User: An N-terminal methionine sits in the binding site of this target, the cyanophage baseplate Pam3 plug gp18 domain-containing protein from Enterobacterales.

Target: MIVINLADHNDFITEVLLDGQVYFLHFGWNSEWRQWEMGIENTRNERIIAGVPVNPFTDILGAYRRLAIPQGAFIVLLENGDTLGRQSFVTGLASLIYLTAEELDNANGNLVQALLRD

Starting nanobody: QVQLVESGGGLVQPGRSLRLSCAASGYTGSPKLMAWYRQAPGKQRELVASILRIGLTSYADSVKGRFTISRDNGKNTVYLQMNSLKPEDTAVYYCNVRQRGYWGQGTQVTVSS

Predicted starting complex, target first:
């Protein structure tokens, strides 16, 4: 797995190496809907996905796997409560991780579900 | 309130082993993510290994195959077994559970002839 570093800003981009490919993850705090949103840009400056809600109860990009995105899973680890707030990542009340494609393939059937039920 | 106490560091020769421990006190429950970091003089603190409460582990490339992270969820304790130590592993080692910006004193590991 990879622990994704999130900045203390309302809008930022972070570079990550996921399954052997470089991506630019875009994060923004939507103050109107009070939620984090993410997008993915490739090294050709193509924004493959934009404005996807960071939902702490699901595989965040699971519905988009037919696109040219990383084939692993983005999961929020929420330590307390059921709310992902603006400060949750900075304070450590939440962490964002990426489960690699290999980890999903090698899992004994339900790695994402095991994390979400934890 | 949460205190992190690292232990098990020392001066060892290259190729030897050390086992680090970190006990978290003042913490209720079991953290979902625990990790070991290290910082050499003049360098930035780097992630060495991480472990989830469900047991999934991850390692920096420089330590893969040599270091093993483990945890005891009942004791809120994380361990780092460090084998085949190299001079490049010389650093202060820190554990972290989930409170960014809060670091203990760490434990010194020195690998030298």
């Amino acid at each position: 797995m990879i622990v994704i570093n999130l900045a203390d800003h309302n809008d930022f981009i972070t570079e990550v190496l996921l399954d052997g490919q470089v991506y630019f993850l875009h994060f923004g705090w939507n103050s109107e809907w009070r939620q984090w949103e993410m997008g993915i840009e490739n090294t050709r400056n193509e924004r493959i996905i934009a404005g996807v809600p960071v939902n702490p109860f699901t595989d965040i990009l699971g519905a988009y796997r037919r696109l040219a995105i990383p084939q692993g899973a983005f999961i929020v680890l929420l330590e307390n409560g059921d709310t992902l707030g603006r400060q949750s990542f900075v304070t450590g009340l939440a962490s964002l991780i990426y489960l690699t494609a290999e980890e999903l393939d090698n899992a004994n059937g339900n790695l994402v579900q095991a994390l979400l039920r934890d | 309130q949460v205190q992190l106490v690292e232990s098990g560091g020392g001066l060892v020769q290259p190729g030897r082993s050390l086992r680090l421990s970190c006990a978290a006190s003042g913490y209720t429950g079991s953290p979902k993510l625990m990790a070991w970091y290290r910082q050499a003089p003049g360098k930035q603190r780097e992630l060495v290994a991480s472990i989830l409460r469900i047991g999934l582990t991850s390692y920096a490339d420089s330590v893969k195959g040599r270091f093993t992270i483990s945890r005891d969820n009942g004791k809120n304790t994380v361990y780092l077994q460090m084998n085949s130590l190299k001079p490049e592993d010389t650093a202060v080692y820190y554990c972290n559970v989930r409170q960014r910006g809060y670091w203990g004193q760490g434990t010194q590991v020195t690998v030298s002839s």

How do they meet?

Expert: Every structure and outcome here is computed, and none is measured. With each chain numbered sequentially, the nanobody's Leu52, Leu56 and Ser58 surround target Met1. Its Lys32 hydrogen-bonds to target Leu78 and Glu79, and its Arg53 forms a salt bridge with target Asp118.

User: Does changing the nanobody's leucine 33 to glutamine and isoleucine 54 to serine leave binding intact?

Expert: No, predicted binding is impaired. Gln33 hydrogen-bonds to target Ser95 but leaves target Val3, while Ser54 gives up packing against target Leu115 and Asp118. The pose shifts, perhaps because polar side chains suit these largely hydrophobic spots poorly.

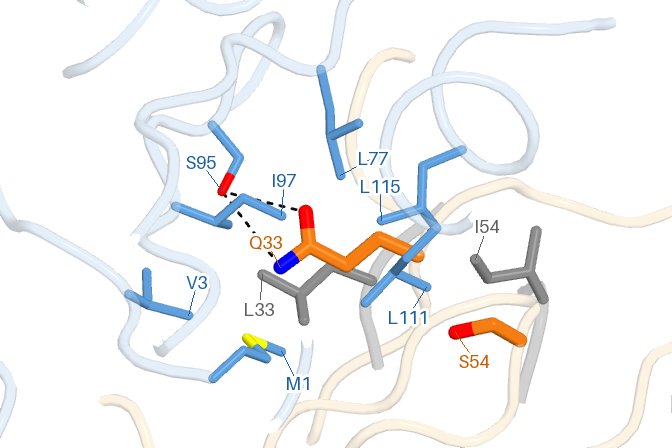
Leucine 33 to glutamine and isoleucine 54 to serine (old gray, new orange), with target Val3, Ser95 and Leu115 (blue). Dashes in these pictures mark polar contacts in a single prediction; the text counts only contacts that most of the models share.

User: Before I order tyrosine 27 to threonine with serine 58 to glycine, does it hurt binding?

Expert: No, it is predicted to help, and this mutant becomes the baseline. Thr27 makes no lasting contact. Gly58 loses serine's hydrogen bond to target Met1, but binder Thr57 now pairs with that methionine backbone to backbone, and binder Leu47 reaches target Val3. Removing the side chain may let the backbones approach.

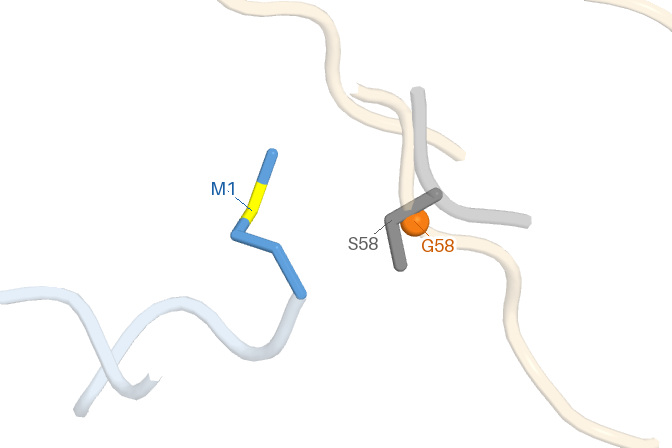
Serine 58 to glycine, beside target Met1.

User: After isoleucine 54 to lysine, glycine 58 to phenylalanine and arginine 100 to methionine, does it bind more or less avidly?

Expert: Less avidly, by prediction. Lys54 forms a salt bridge with target Asp118 but leaves target Leu115, and Met100 loses a hydrogen bond to target Thr91. Phe58 adds packing around target Met1, yet the pose shifts and binder Leu33 and Leu47 leave target Val3, suggesting crowding.

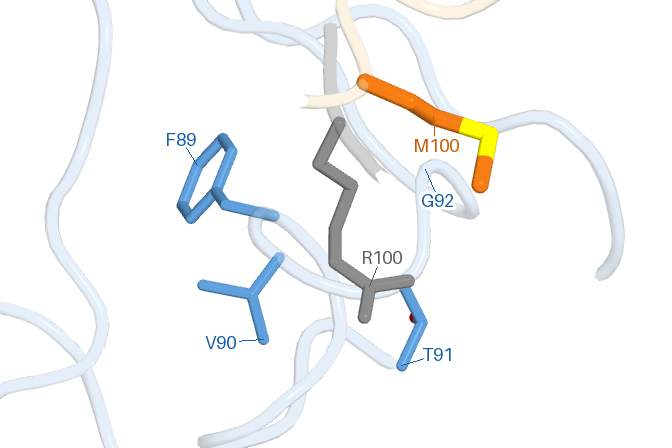
Arginine 100 to methionine, near target Thr91 and Gly92.

User: Consider serine 50 to asparagine, glycine 58 to alanine and arginine 100 to glycine. Do they raise, lower or preserve binding?

Expert: They preserve predicted binding, and the baseline stays. Asn50 and Ala58 rest against target Met1, and Gly100 bonds to the backbone of target Gly92. Binder Thr57 loses its backbone bond, so gains and losses may cancel.

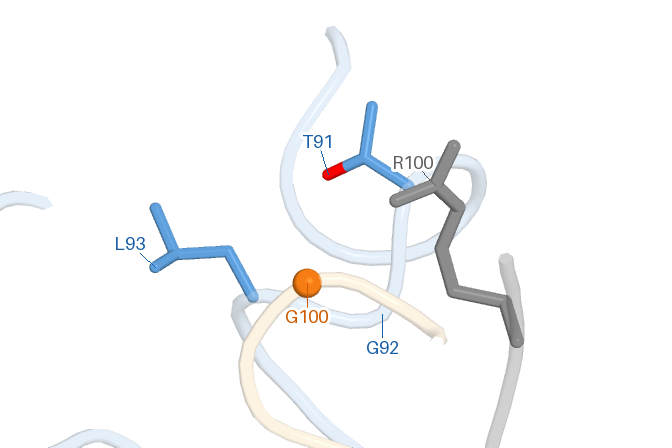
Arginine 100 to glycine, near target Thr91 and Gly92, with the old binder overlaid on the new pose.

User: Can leucine 56 to isoleucine, arginine 98 to glycine and glycine 101 to alanine be regarded as beneficial?

Expert: Yes, modelled binding improves, making this the baseline. Ile56 retains target Met1 and Leu111, and Gly98 gives up contact with target Gly92. Ala101 gains packing and a backbone bond with target Val90. Shedding the bulky arginine may help CDR3 settle.

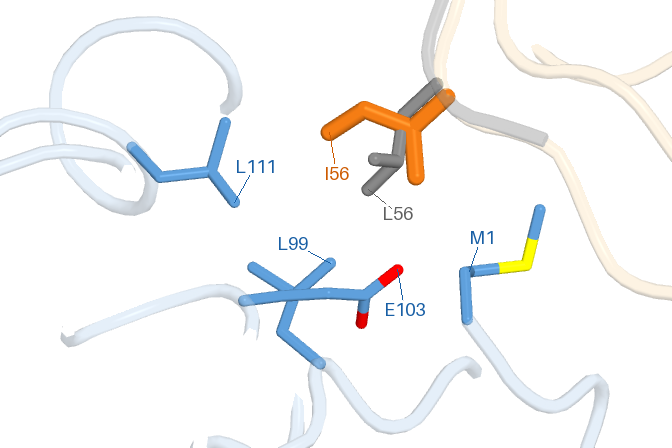
Leucine 56 to isoleucine, among target Met1, Glu103 and Leu111.

User: Is isoleucine 54 to valine with glycine 98 to proline worth pursuing?

Expert: No, it is predicted to bind far worse. The shorter Val54 only grazes target Leu115, and Pro98 adds little contact. The pose shifts and binder Lys32 loses contacts with target Leu78 and Glu79, possibly because proline constrains CDR3.

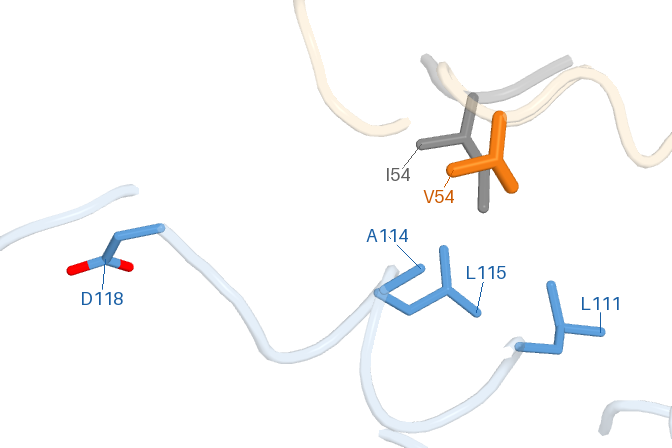
Isoleucine 54 to valine, near target Leu115 and Asp118.

User: Do lysine 32 to arginine, glutamine 99 to glycine and alanine 101 to valine leave binding intact?

Expert: No, they impair computed binding. Arg32 reaches the backbone of target Leu116 and Arg117, but Gly99 cannot make glutamine's bonds to the backbone of target Ile4 and Leu96. Val101 trades target Val90 for Gly92 and Leu93, and the pose shifts. Losing glutamine's anchorage is a plausible cost.

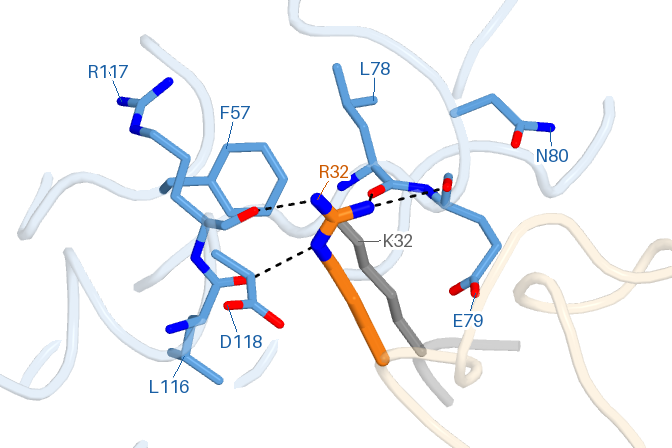
Lysine 32 to arginine, near target Phe57, Leu116 and Arg117.

User: Before I order serine 30 to histidine, glycine 58 to lysine and glycine 98 to arginine, do they hurt?

Expert: Yes, predicted binding suffers badly. His30 holds nothing, Lys58 lies against target Met1, and Arg98 forms a salt bridge with target Asp82. In the shifted pose, binder Leu33 and Leu47 lose target Val3, which may outweigh the new charge pair.

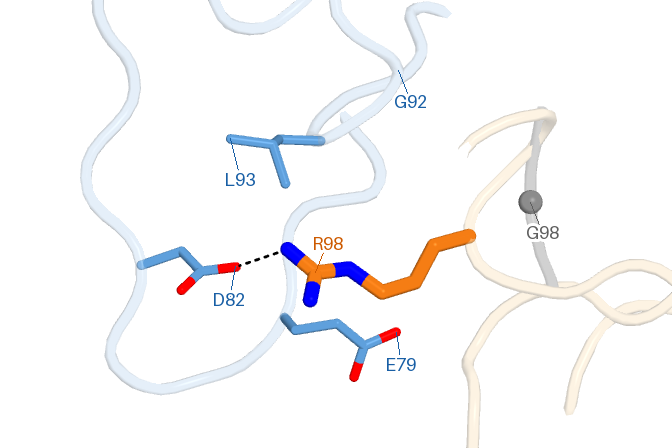
Glycine 98 to arginine, near target Glu79 and Asp82, with the old binder overlaid on the new pose.

User: After isoleucine 56 to leucine, threonine 57 to phenylalanine and glycine 98 to leucine, is binding more or less avid?

Expert: Less avid, the prediction suggests. Leu56 and Phe57 both still contact target Met1. Leu98 gains packing around target Leu77 and Leu93, but binder Gln99 loses target Val3 and Ile4, as though displaced by its larger neighbour.

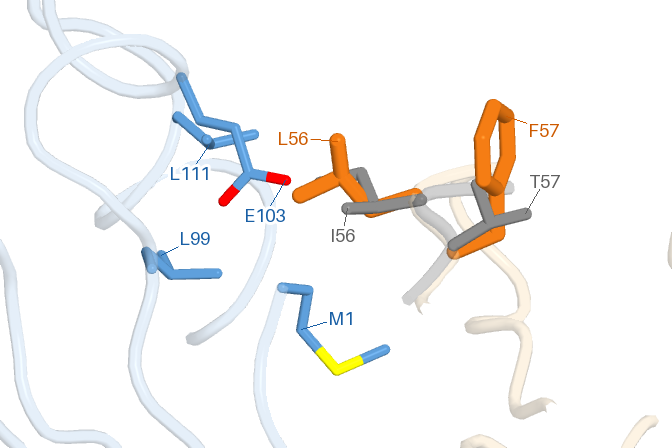
Isoleucine 56 to leucine and threonine 57 to phenylalanine, near target Met1 and Glu103.

User: Consider proline 31 to asparagine, isoleucine 56 to alanine and arginine 100 to leucine. Is binding raised, lowered or preserved?

Expert: Lowered, as modelled. Asn31, like proline, only brushes target Glu79. Ala56 seems too short to cover target Met1 and Leu111, and binder Thr57 loses its backbone bond. Leu100 sits more loosely on target Thr91 and Gly92.

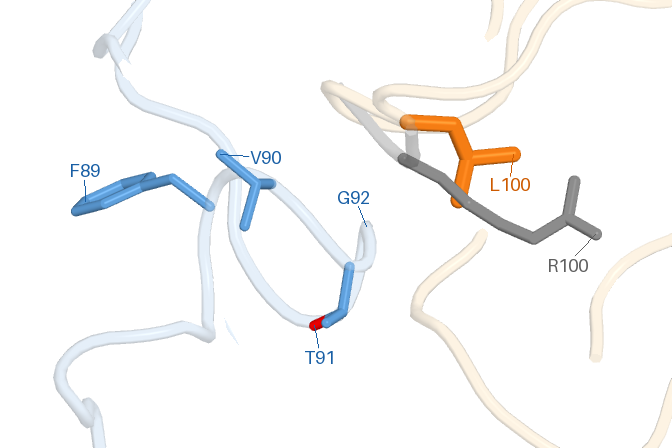
Arginine 100 to leucine, near target Thr91 and Gly92.

User: Are proline 31 to glutamate, serine 50 to threonine and glycine 98 to arginine beneficial?

Expert: No, they are predicted to be detrimental. Thr50 gains target Val3, but Glu31 brings a negative charge near target Glu79, probably causing repulsion. Arg98 meets target Glu79 and Gly92, while binder Gln99 loses its packing against target Ser95.

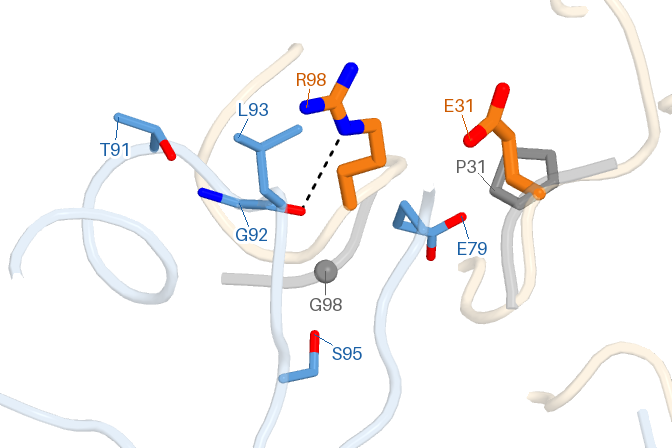
Glycine 98 to arginine and proline 31 to glutamate, near target Glu79 and Gly92.

User: Is the mutant with leucine 33 to valine, arginine 53 to lysine and arginine 100 to glutamine worth pursuing?

Expert: No, expected binding is far worse. Val33 and binder Gln99 both lose target Val3, and Gln100 loosens from target Thr91 and Gly92. Lys53 keeps the salt bridge to target Asp118. These modest differences do not fully explain so large a drop.

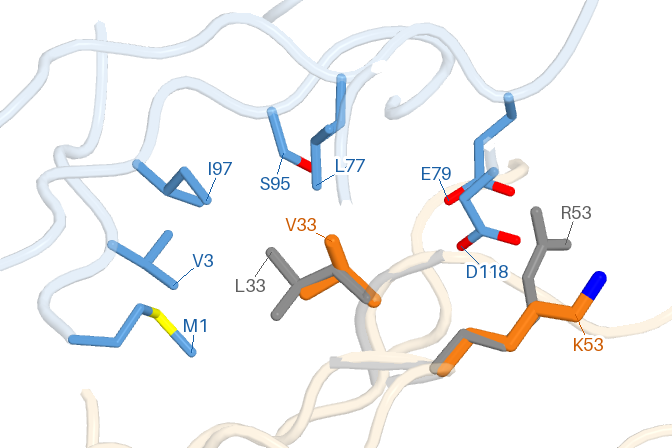
Leucine 33 to valine and arginine 53 to lysine, near target Val3 and Asp118.

User: Do serine 30 to arginine, leucine 52 to glycine and glycine 58 to glutamate leave binding intact?

Expert: No, predicted binding is severely impaired. No reliable pose emerges, so the new contacts are unknown. The baseline's Leu52 nestles among target Met1, Ile97 and Leu115, and glycine would presumably leave a cavity there.

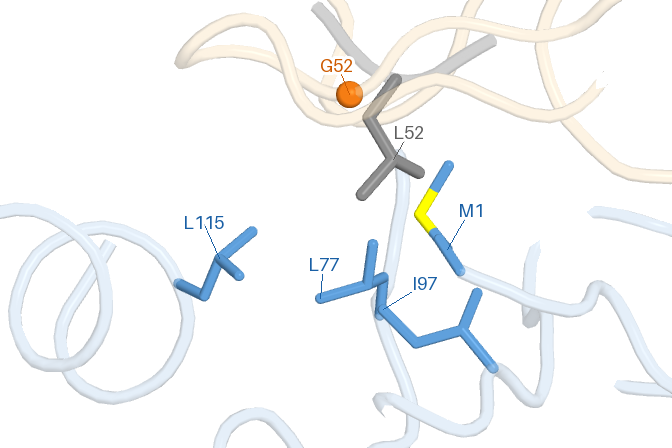
Leucine 52 to glycine, with target Met1, Ile97 and Leu115.

User: Before I order arginine 53 to histidine, isoleucine 56 to valine and glutamine 99 to leucine, do they hurt?

Expert: Yes, computed binding suffers greatly. Val56 keeps isoleucine's partners, but His53 loses the salt bridge to target Asp118. Leu99 moves toward target Leu77 and Glu79, plausibly because it has no side-chain amide to bond with target Ile4 and Leu96.

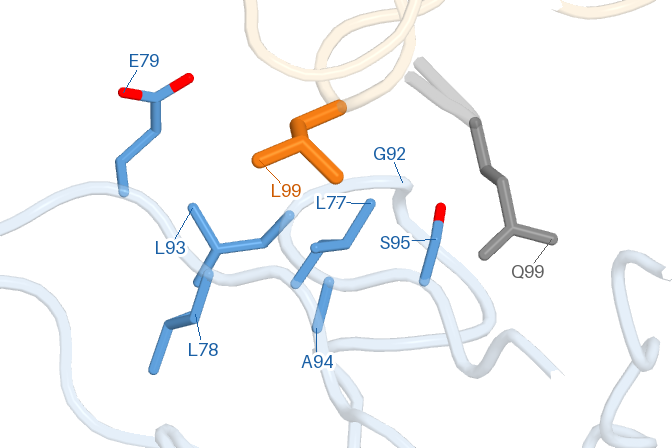
Glutamine 99 to leucine, near target Leu77 and Glu79, with the old binder overlaid on the new pose.

User: After leucine 33 to phenylalanine, isoleucine 51 to lysine and isoleucine 54 to lysine, does it bind more or less avidly?

Expert: Far less avidly, by prediction. The lysines keep much the same target contacts as the isoleucines. Phe33 spreads onto target Leu77 and Ser95, while binder Gln99 loses contacts with target Val3, Ile4 and Ser95. The ring may be taking glutamine's space.

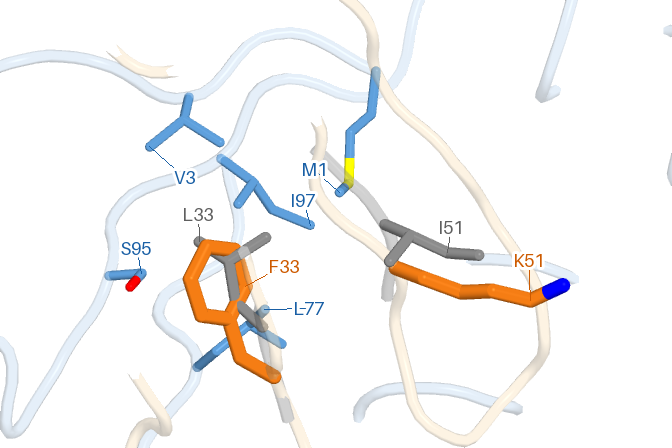
Leucine 33 to phenylalanine and isoleucine 51 to lysine, near target Met1, Val3 and Ser95.

User: Consider threonine 27 to tyrosine, lysine 32 to arginine and arginine 100 to glycine. Do they raise, lower or preserve binding?

Expert: They raise predicted binding, giving a new baseline. The restored Tyr27 hydrogen-bonds to both the side chain and backbone of target Glu79. Arg32 lies against target Phe57 and bonds to the backbone of target Leu78, Leu116 and Arg117, a role suited to its several hydrogen-bond donors. Gly100 makes little contact. Arg32 also appears in an earlier, poorer mutant, so keeping binder Gln99 may be part of the difference.

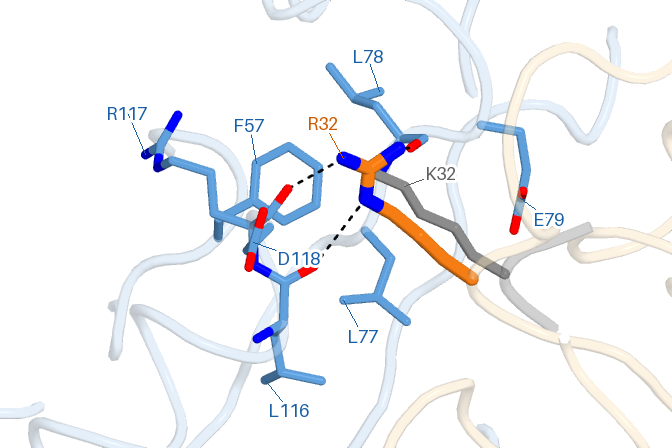
Lysine 32 to arginine, among target Phe57, Leu78, Leu116 and Arg117.

User: Can proline 31 to glycine, arginine 53 to threonine and isoleucine 54 to threonine be considered beneficial?

Expert: No, the modelled effect is detrimental. Gly31 gains a bond to target Glu79, but binder Tyr27 loses one. Thr53 lets go of target Asp118, and Thr54 keeps target Leu115 but not Leu116. Both threonines may lack the necessary reach.

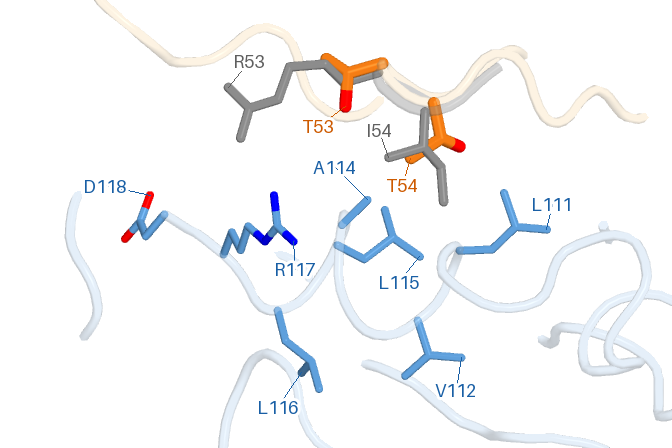
Arginine 53 and isoleucine 54 to threonine, near target Leu115, Leu116 and Asp118.

User: Is the mutant with proline 31 to lysine, leucine 33 to valine and threonine 57 to isoleucine worth pursuing?

Expert: No, predicted binding is far worse, with no dependable pose to explain why. In the baseline, Leu33 touches target Val3 and Thr57 bonds to target Met1. Both mutants carrying Val33 fare very poorly, which casts suspicion on that change without isolating it.

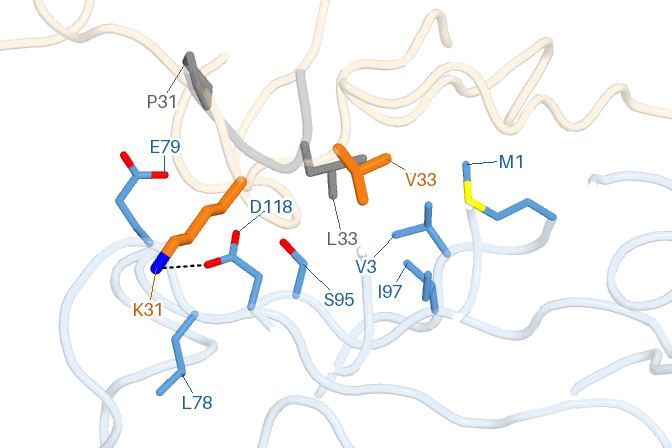
Leucine 33 to valine and proline 31 to lysine, with target Val3 and Glu79.

User: Which design is best overall?

Expert: The baseline carrying Arg32, Ile56, Gly58, Gly98, Gly100 and Ala101, with Tyr27 restored. It is predicted to bind far better than the start, with a confidently modelled interface.

Sequence: QVQLVESGGGLVQPGRSLRLSCAASGYTGSPRLMAWYRQAPGKQRELVASILRIGITGYADSVKGRFTISRDNGKNTVYLQMNSLKPEDTAVYYCNVGQGAYWGQGTQVTVSS

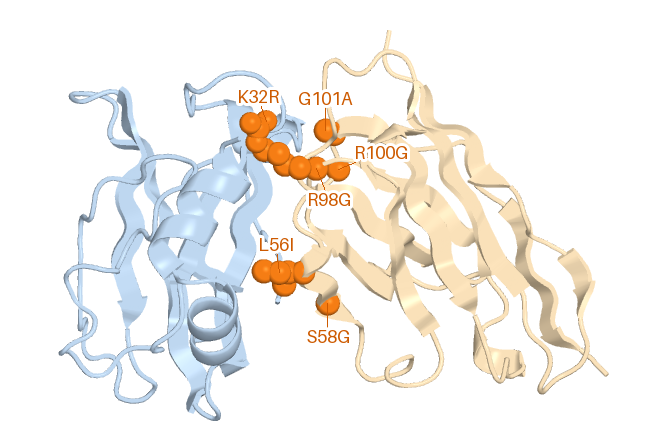
The final complex, with the target pale blue, the binder pale orange and side chains that differ from the start as orange spheres.

User: What does this target want from a binder?

Expert: The changes come in groups, so individual roles are inferred. The predictions favor well-fitted aliphatic side chains: binder Leu33 and Leu47 on target Val3, binder Leu52 and Ile56 on target Met1, and binder Ile54 on the target's helical Leu115 and Leu116.

They also favor hydrogen bonds to the target's backbone, from the long polar side chains of binder Arg32, Arg53 and Gln99, from its Tyr27, and from the backbone of its Thr57. Small residues at binder positions 58 and 98 seem to leave room for these contacts, while position 100 can do without arginine.

The predictions disfavor bulk at binder positions 58 and 98, shortening the aliphatic side chains or making them polar, an aromatic ring at binder position 33, a negative charge beside target Glu79, and new contacts that dislodge binder Gln99.